User: A tyrosine on one loop of this target, a bacterial GCN5-related N-acetyltransferase, meets a strand, a helix and a loop of a 63-residue minibinder.

The target sequence is: MRYIRLAKTEDTESIVNLYQSLIGTPGCAWSIEYPTIAEVQNDIKNSSLYCMCDDNDNIIAAAAAGSDNELEHLFWNSLMKNPCELARVGVKQSMQNQGLGYVIVDHVIKDVKKRGFDGIRMLVSKSNPSALALYEKLKFHRCGETRMYNIDWFCYEMVL

The starting binder is: SNYYILIVRGRFMAVRIEVPKDKLPRDIEEVLEKVSEILEKNGMNASRYYSEAREKLEEKLKQ

What surrounds that tyrosine?

Advisor: Target Tyr149 shares the site with a nonpolar patch (Leu71, Leu86, Ala87, Met122, Leu123), many acidic residues (Glu33, Glu39, Asp68, Glu70, Glu85) and the basic Arg88. All structures and binding outcomes here are computed predictions, not measurements. Each candidate is compared with the baseline, the best design so far.

User: Rank p.Met44Leu against the starting design: which binds more strongly?

Advisor: The candidate is predicted to be stronger and becomes the baseline. Binder loop residue 44 rests against target Tyr149 as either methionine or leucine. The contacts don't explain the gain, though the less flexible leucine may cost less to hold in place.

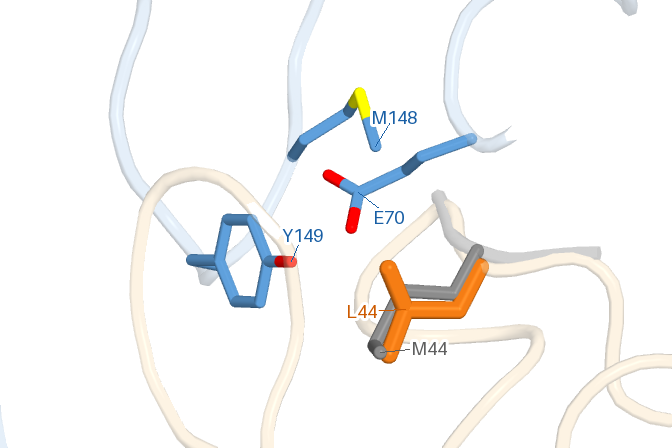
The p.Met44Leu site, with the old side chain gray, the new one orange, and target Glu70, Met148 and Tyr149 blue. Dashes in these pictures mark polar contacts in a single prediction; some don't hold up in repeat predictions, and the text doesn't count them.

User: Explain what p.Met13Gly does to binding.

Advisor: It enhances predicted binding and is carried forward. Met13, on the binder's second strand, lies against target Ala29, Tyr34, Tyr149, Ile151 and Trp153, whereas glycine only grazes the tyrosines. However, binder Phe12 gains a backbone hydrogen bond to target Glu70 and contact with Tyr149. Removing bulk may let the neighbouring loop settle better.

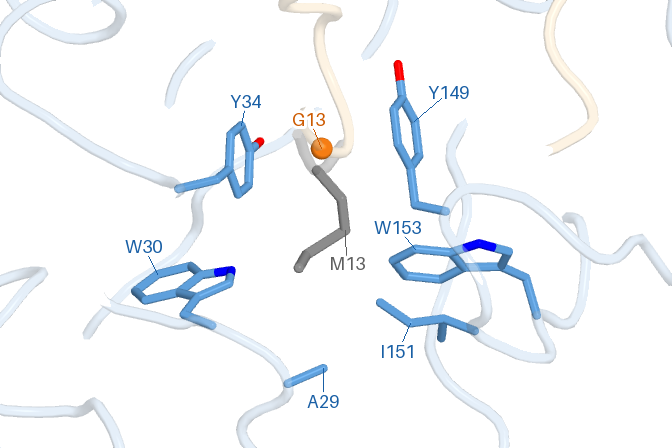
The p.Met13Gly site with target Ala29, Tyr34, Tyr149, Ile151 and Trp153.

User: Give me a call on p.Phe12His: keep, cut, or indifferent?

Advisor: Cut; predicted binding worsens. From its binder loop, Phe12 reaches across the target's nonpolar patch. Histidine keeps target Leu71, Leu123 and Tyr149 and adds a hydrogen bond to Glu70, but loses Glu85, Leu86, Ala87 and Met122. The smaller, polar ring probably fills this space less well.

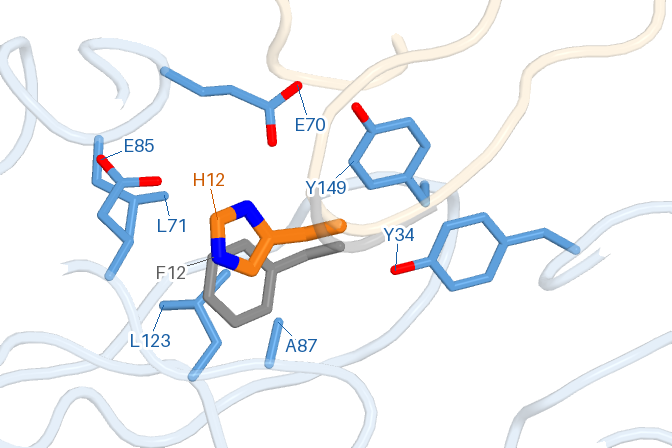
The p.Phe12His site with target Glu70, Leu71, Ala87 and Leu123.

User: Assess whether p.Gly43Trp damages binding.

Advisor: It does; modelled binding suffers badly, so glycine stays. The backbone of binder Gly43, in a loop, hydrogen-bonds to target His73. The candidate cannot be placed reliably, so its contacts are unknown. The loop may lack room for tryptophan or need glycine's backbone freedom.

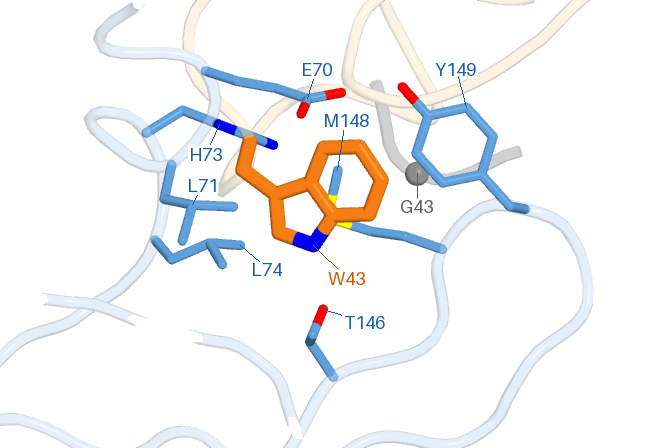
The p.Gly43Trp candidate laid onto the baseline pose, with target Leu71, His73, Met148 and Tyr149.

User: Which binds more strongly, p.Phe12Arg or the baseline?

Advisor: The baseline, by a wide predicted margin. Arginine forms salt bridges with target Asp68, Glu70 and Glu85 but gives up phenylalanine's packing against Leu86, Ala87 and Met122. As with histidine, new polar bonds apparently fail to repay the lost nonpolar contact.

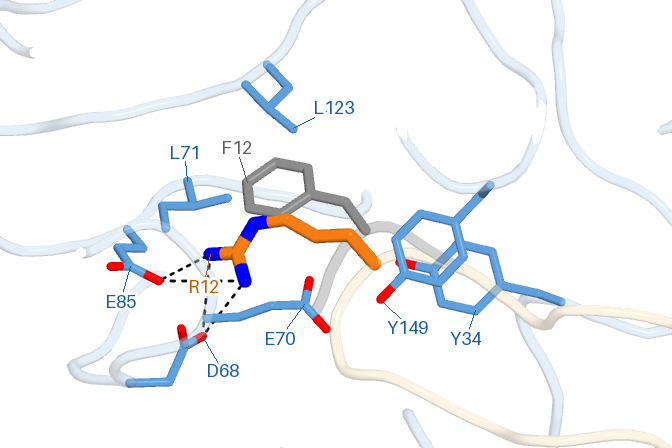
The p.Phe12Arg site with target Asp68, Glu70, Leu71 and Glu85.

User: What does p.Asn42Met do to binding?

Advisor: It leaves predicted binding about unchanged and is not adopted. Residue 42, on the binder's second helix, keeps its backbone-to-backbone hydrogen bond with target Tyr149. Methionine adds packing against target Tyr149 and Asn150, and binder Arg48 gains a salt bridge to target Asp68, without evident benefit.

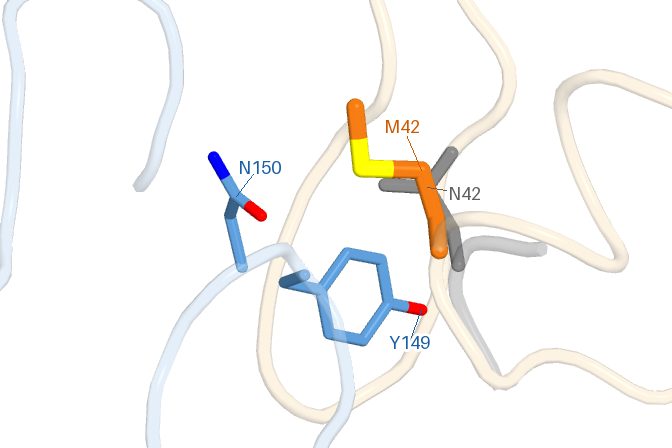
The p.Asn42Met site with target Tyr149 and Asn150.

User: Is p.Arg16Glu one to keep, cut, or treat as indifferent?

Advisor: Cut; computed binding worsens sharply. Arg16, on the binder's second strand, lies against target Glu33 and forms a salt bridge with it. No dependable arrangement emerges for the candidate, but reversing the charge plausibly turns attraction into repulsion.

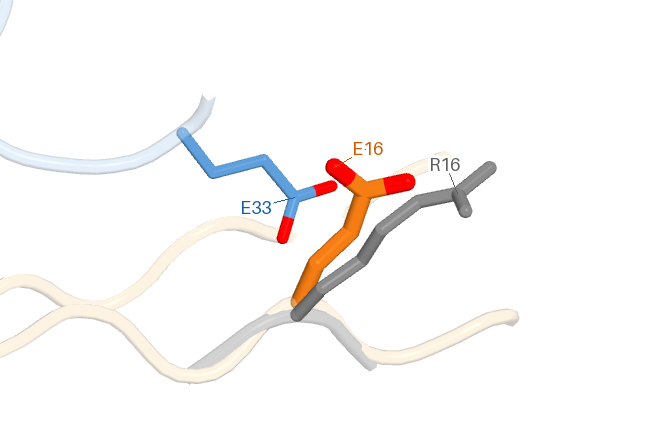
The p.Arg16Glu candidate laid onto the baseline pose, with target Glu33.

User: Does p.Phe12Leu/p.Arg48Lys damage binding?

Advisor: It does; predicted binding suffers greatly, and neither substitution is kept. Leucine at binder position 12 is nonpolar but misses target Leu86, Ala87 and Met122. Arg48, on the binder's third helix, hydrogen-bonds to the backbone of target Asp68 and leans on Glu70, while lysine merely brushes Asn69. Either loss could matter, and their shares cannot be separated.

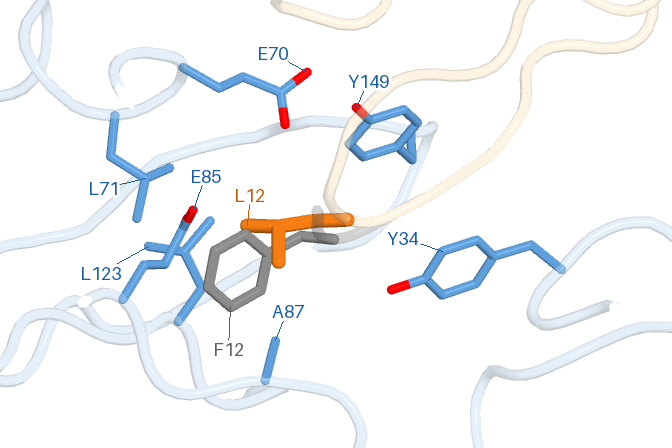
The p.Phe12Leu site with target Leu71, Ala87, Leu123 and Tyr149.

User: How does p.Gly10Glu rank against the baseline?

Advisor: The baseline is predicted to bind far more strongly. Gly10, on the binder's first strand, only skims target Tyr34, Glu70, Arg88 and Tyr149. The candidate's placement is uncertain. A side chain here might crowd the site or strain the adjoining turn, and an acidic one could also repel target Glu70.

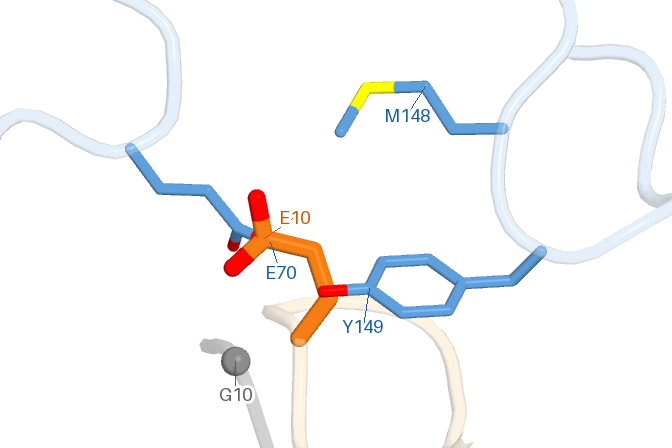
The p.Gly10Glu candidate laid onto the baseline pose, with target Glu70, Met148 and Tyr149.

User: Explain the effect of p.Ser1Met.

Advisor: Binding is expected to stay about the same, so the baseline stands. Neither serine nor methionine makes lasting contact with the target from the binder's N-terminus.

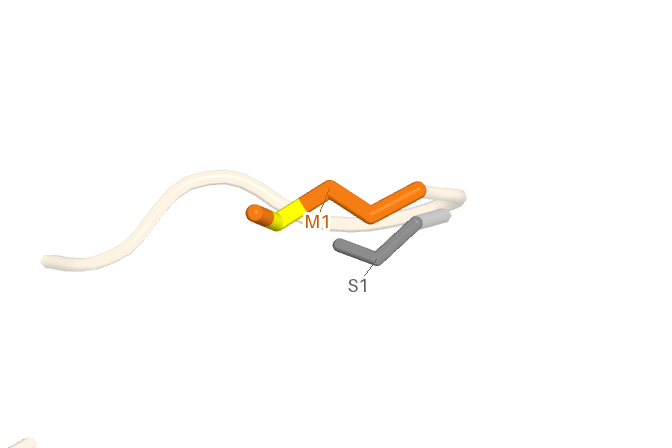
The p.Ser1Met site, with no target residue close enough to draw.

User: What is your call on p.Arg9Tyr/p.Arg11Ile: keep, cut, or indifferent?

Advisor: Cut; modelled binding worsens. Arg9, on the binder's first strand, hydrogen-bonds to target Thr36 and the Glu33 backbone, touches Ala38 and forms a salt bridge with Glu39. Tyrosine retains only packing against Glu39. In the binder loop, Ile11 preserves backbone hydrogen bonds to target Tyr34, Glu70 and Arg88 but loses arginine's salt bridge with Asp68. The lost Arg9 network is a plausible cause, though neither substitution is tested alone.

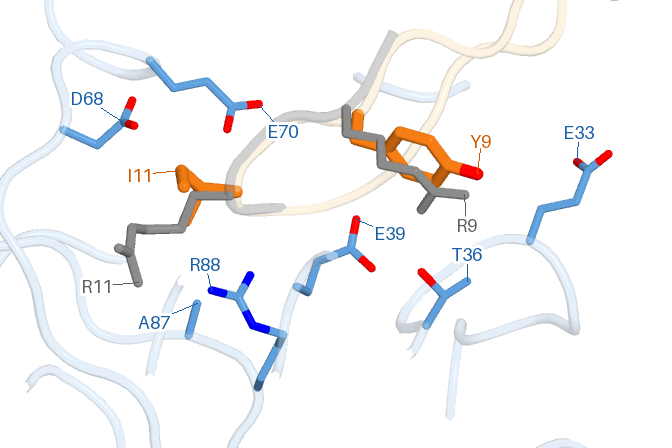
The p.Arg9Tyr/p.Arg11Ile sites with target Glu33, Thr36, Glu39, Asp68 and Arg88.

User: Assess whether p.Arg48Thr damages binding.

Advisor: It does; predicted binding suffers, so arginine stays. Binder Arg48 reaches target Glu70 and the Asp68 backbone, whereas threonine, probably too short, makes no persistent contact. Binder Arg11 also loses its salt bridge to target Asp68.

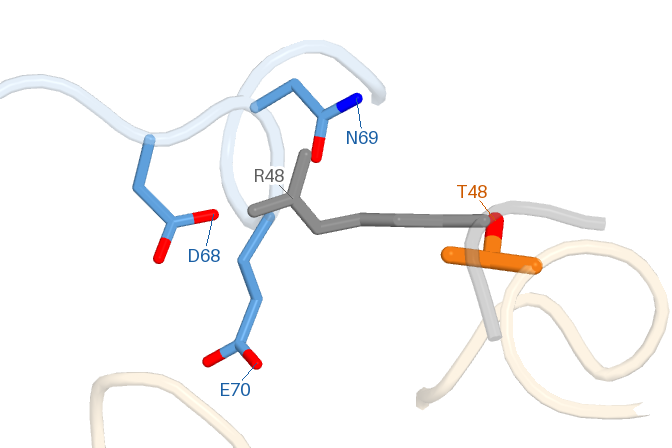
The p.Arg48Thr site with target Asp68, Asn69 and Glu70.

User: Rank p.Asn42Leu/p.Arg48Ala against the baseline.

Advisor: The baseline is computed to bind much more strongly. Binder Leu42 keeps the backbone bond to target Tyr149 and adds contact with Asn150, but binder Ala48 loses arginine's hold on target Asp68 and Glu70. That fits the other replacements of Arg48, although leucine may share the blame.

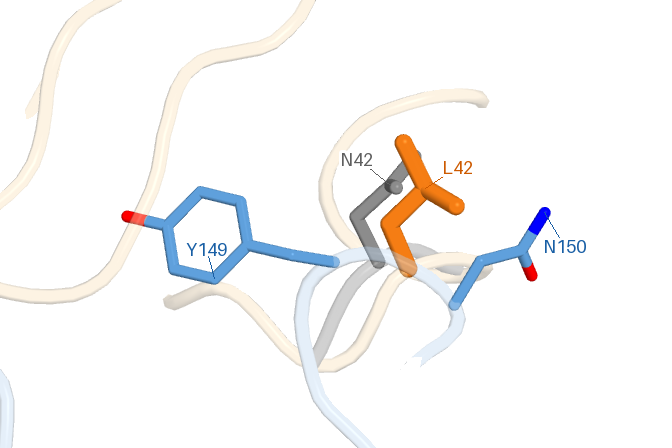
The p.Asn42Leu site with target Tyr149 and Asn150.

User: What does p.Gly10Asn do to binding?

Advisor: It severely impairs predicted binding and is dropped. Binder Gly10 sits lightly against the target, and with asparagine there is no trustworthy complex to inspect. Since a neutral residue fails as glutamate does, limited space or backbone geometry is a likelier explanation than charge alone.

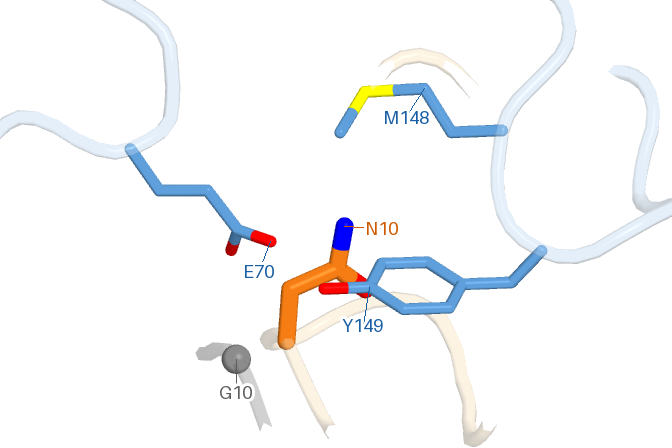
The p.Gly10Asn candidate laid onto the baseline pose, with target Glu70, Met148 and Tyr149.

User: Give me a call on p.Arg11Gln/p.Asn42Tyr: keep, cut, or indifferent?

Advisor: Keep; predicted binding improves, and both substitutions enter the baseline. Binder Arg11 forms a salt bridge with target Asp68 but sits near the like-charged Arg88. Glutamine gives up that bridge and hydrogen-bonds to Arg88, with its backbone bonds intact. Binder Tyr42 keeps its backbone bond and adds packing against target Tyr149 and Asn150, while binder Arg48 gains a salt bridge to target Asp68. Relief of repulsion, aromatic packing or both may be responsible, since no candidate isolates either substitution.

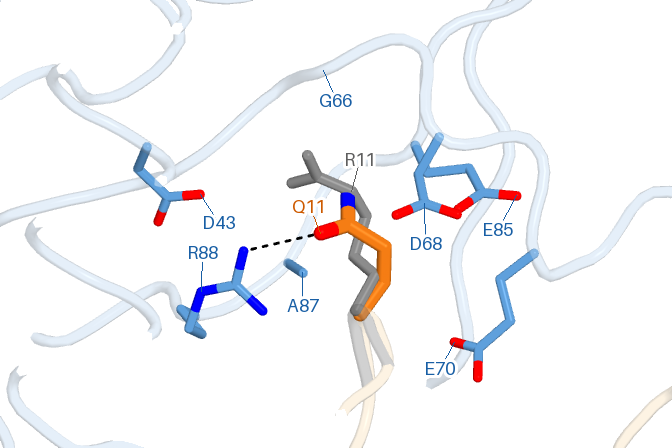
The p.Arg11Gln site with target Asp68, Glu70 and Arg88.

User: Does p.Asp22Glu damage binding?

Advisor: It doesn't; predicted binding is stable, and the baseline keeps aspartate. Position 22 lies on the binder's first helix, where neither acidic side chain consistently meets the target.

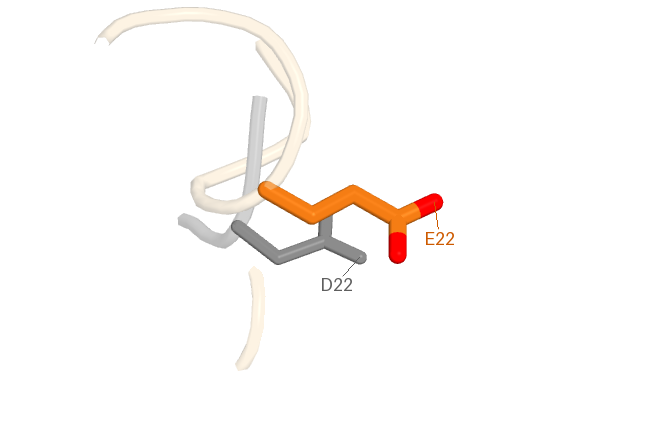
The p.Asp22Glu site, with no target residue near enough to show.

User: Which binds more strongly, p.Ala14Val or the baseline?

Advisor: Neither; they look equivalent in the predictions, so alanine stays. Ala14, on the binder's second strand, just grazes target Glu33, Tyr34 and Tyr149. Valine presses against Glu33 and Tyr34, but binder Arg16 loses its own packing against target Glu33, so the changes may cancel.

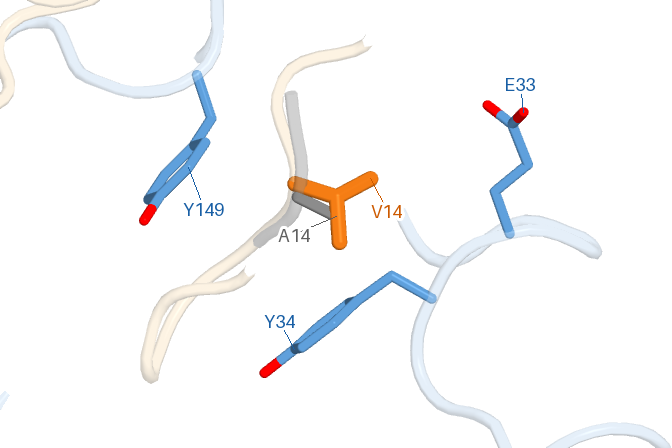
The p.Ala14Val site with target Glu33, Tyr34 and Tyr149.

User: Which design is best overall?

Advisor: The one carrying p.Arg11Gln/p.Met13Gly/p.Asn42Tyr/p.Met44Leu. It is predicted to bind far better than the start, and its interface is modelled with confidence.

Its sequence is: SNYYILIVRGQFGAVRIEVPKDKLPRDIEEVLEKVSEILEKYGLNASRYYSEAREKLEEKLKQ

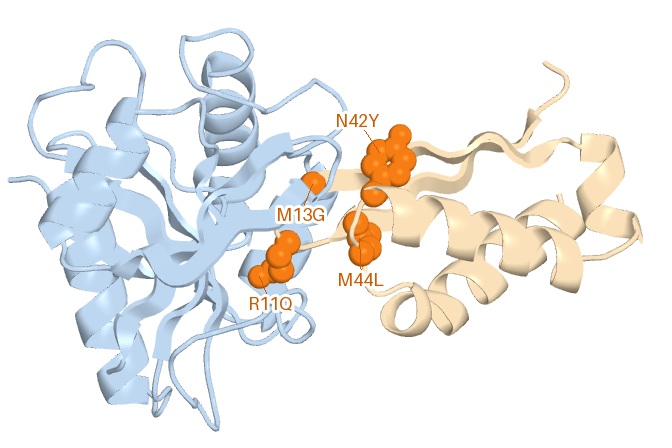
The whole final complex, with the target pale blue, the binder pale orange and the side chains that differ from the start as orange spheres.

User: What does this target want from a binder?

Advisor: The predictions favor a large nonpolar ring at binder position 12, where phenylalanine covers target Leu71, Leu86, Ala87, Met122 and Leu123. Around it they favor long, positive side chains: binder Arg16 at target Glu33, binder Arg48 at target Asp68 and Glu70, and, on less direct evidence, binder Arg9 at target Glu39.

They also favor glycine at binder positions 10, 13 and 43, and leucine at 44 against target Tyr149. Neutral, polar Gln11 and aromatic Tyr42 in the binder are supported as a pair, facing target Arg88 and Tyr149 respectively, and both also bond to the target through their backbones.

The predictions argue against adding side chains at binder positions 10 and 43, reversing the charge at 16, shortening 48, or trading the packing of Phe12 for polar bonds. Extra contact alone is a poor guide, since methionine at 42 and valine at 14 each touch more of the target without improving predicted binding.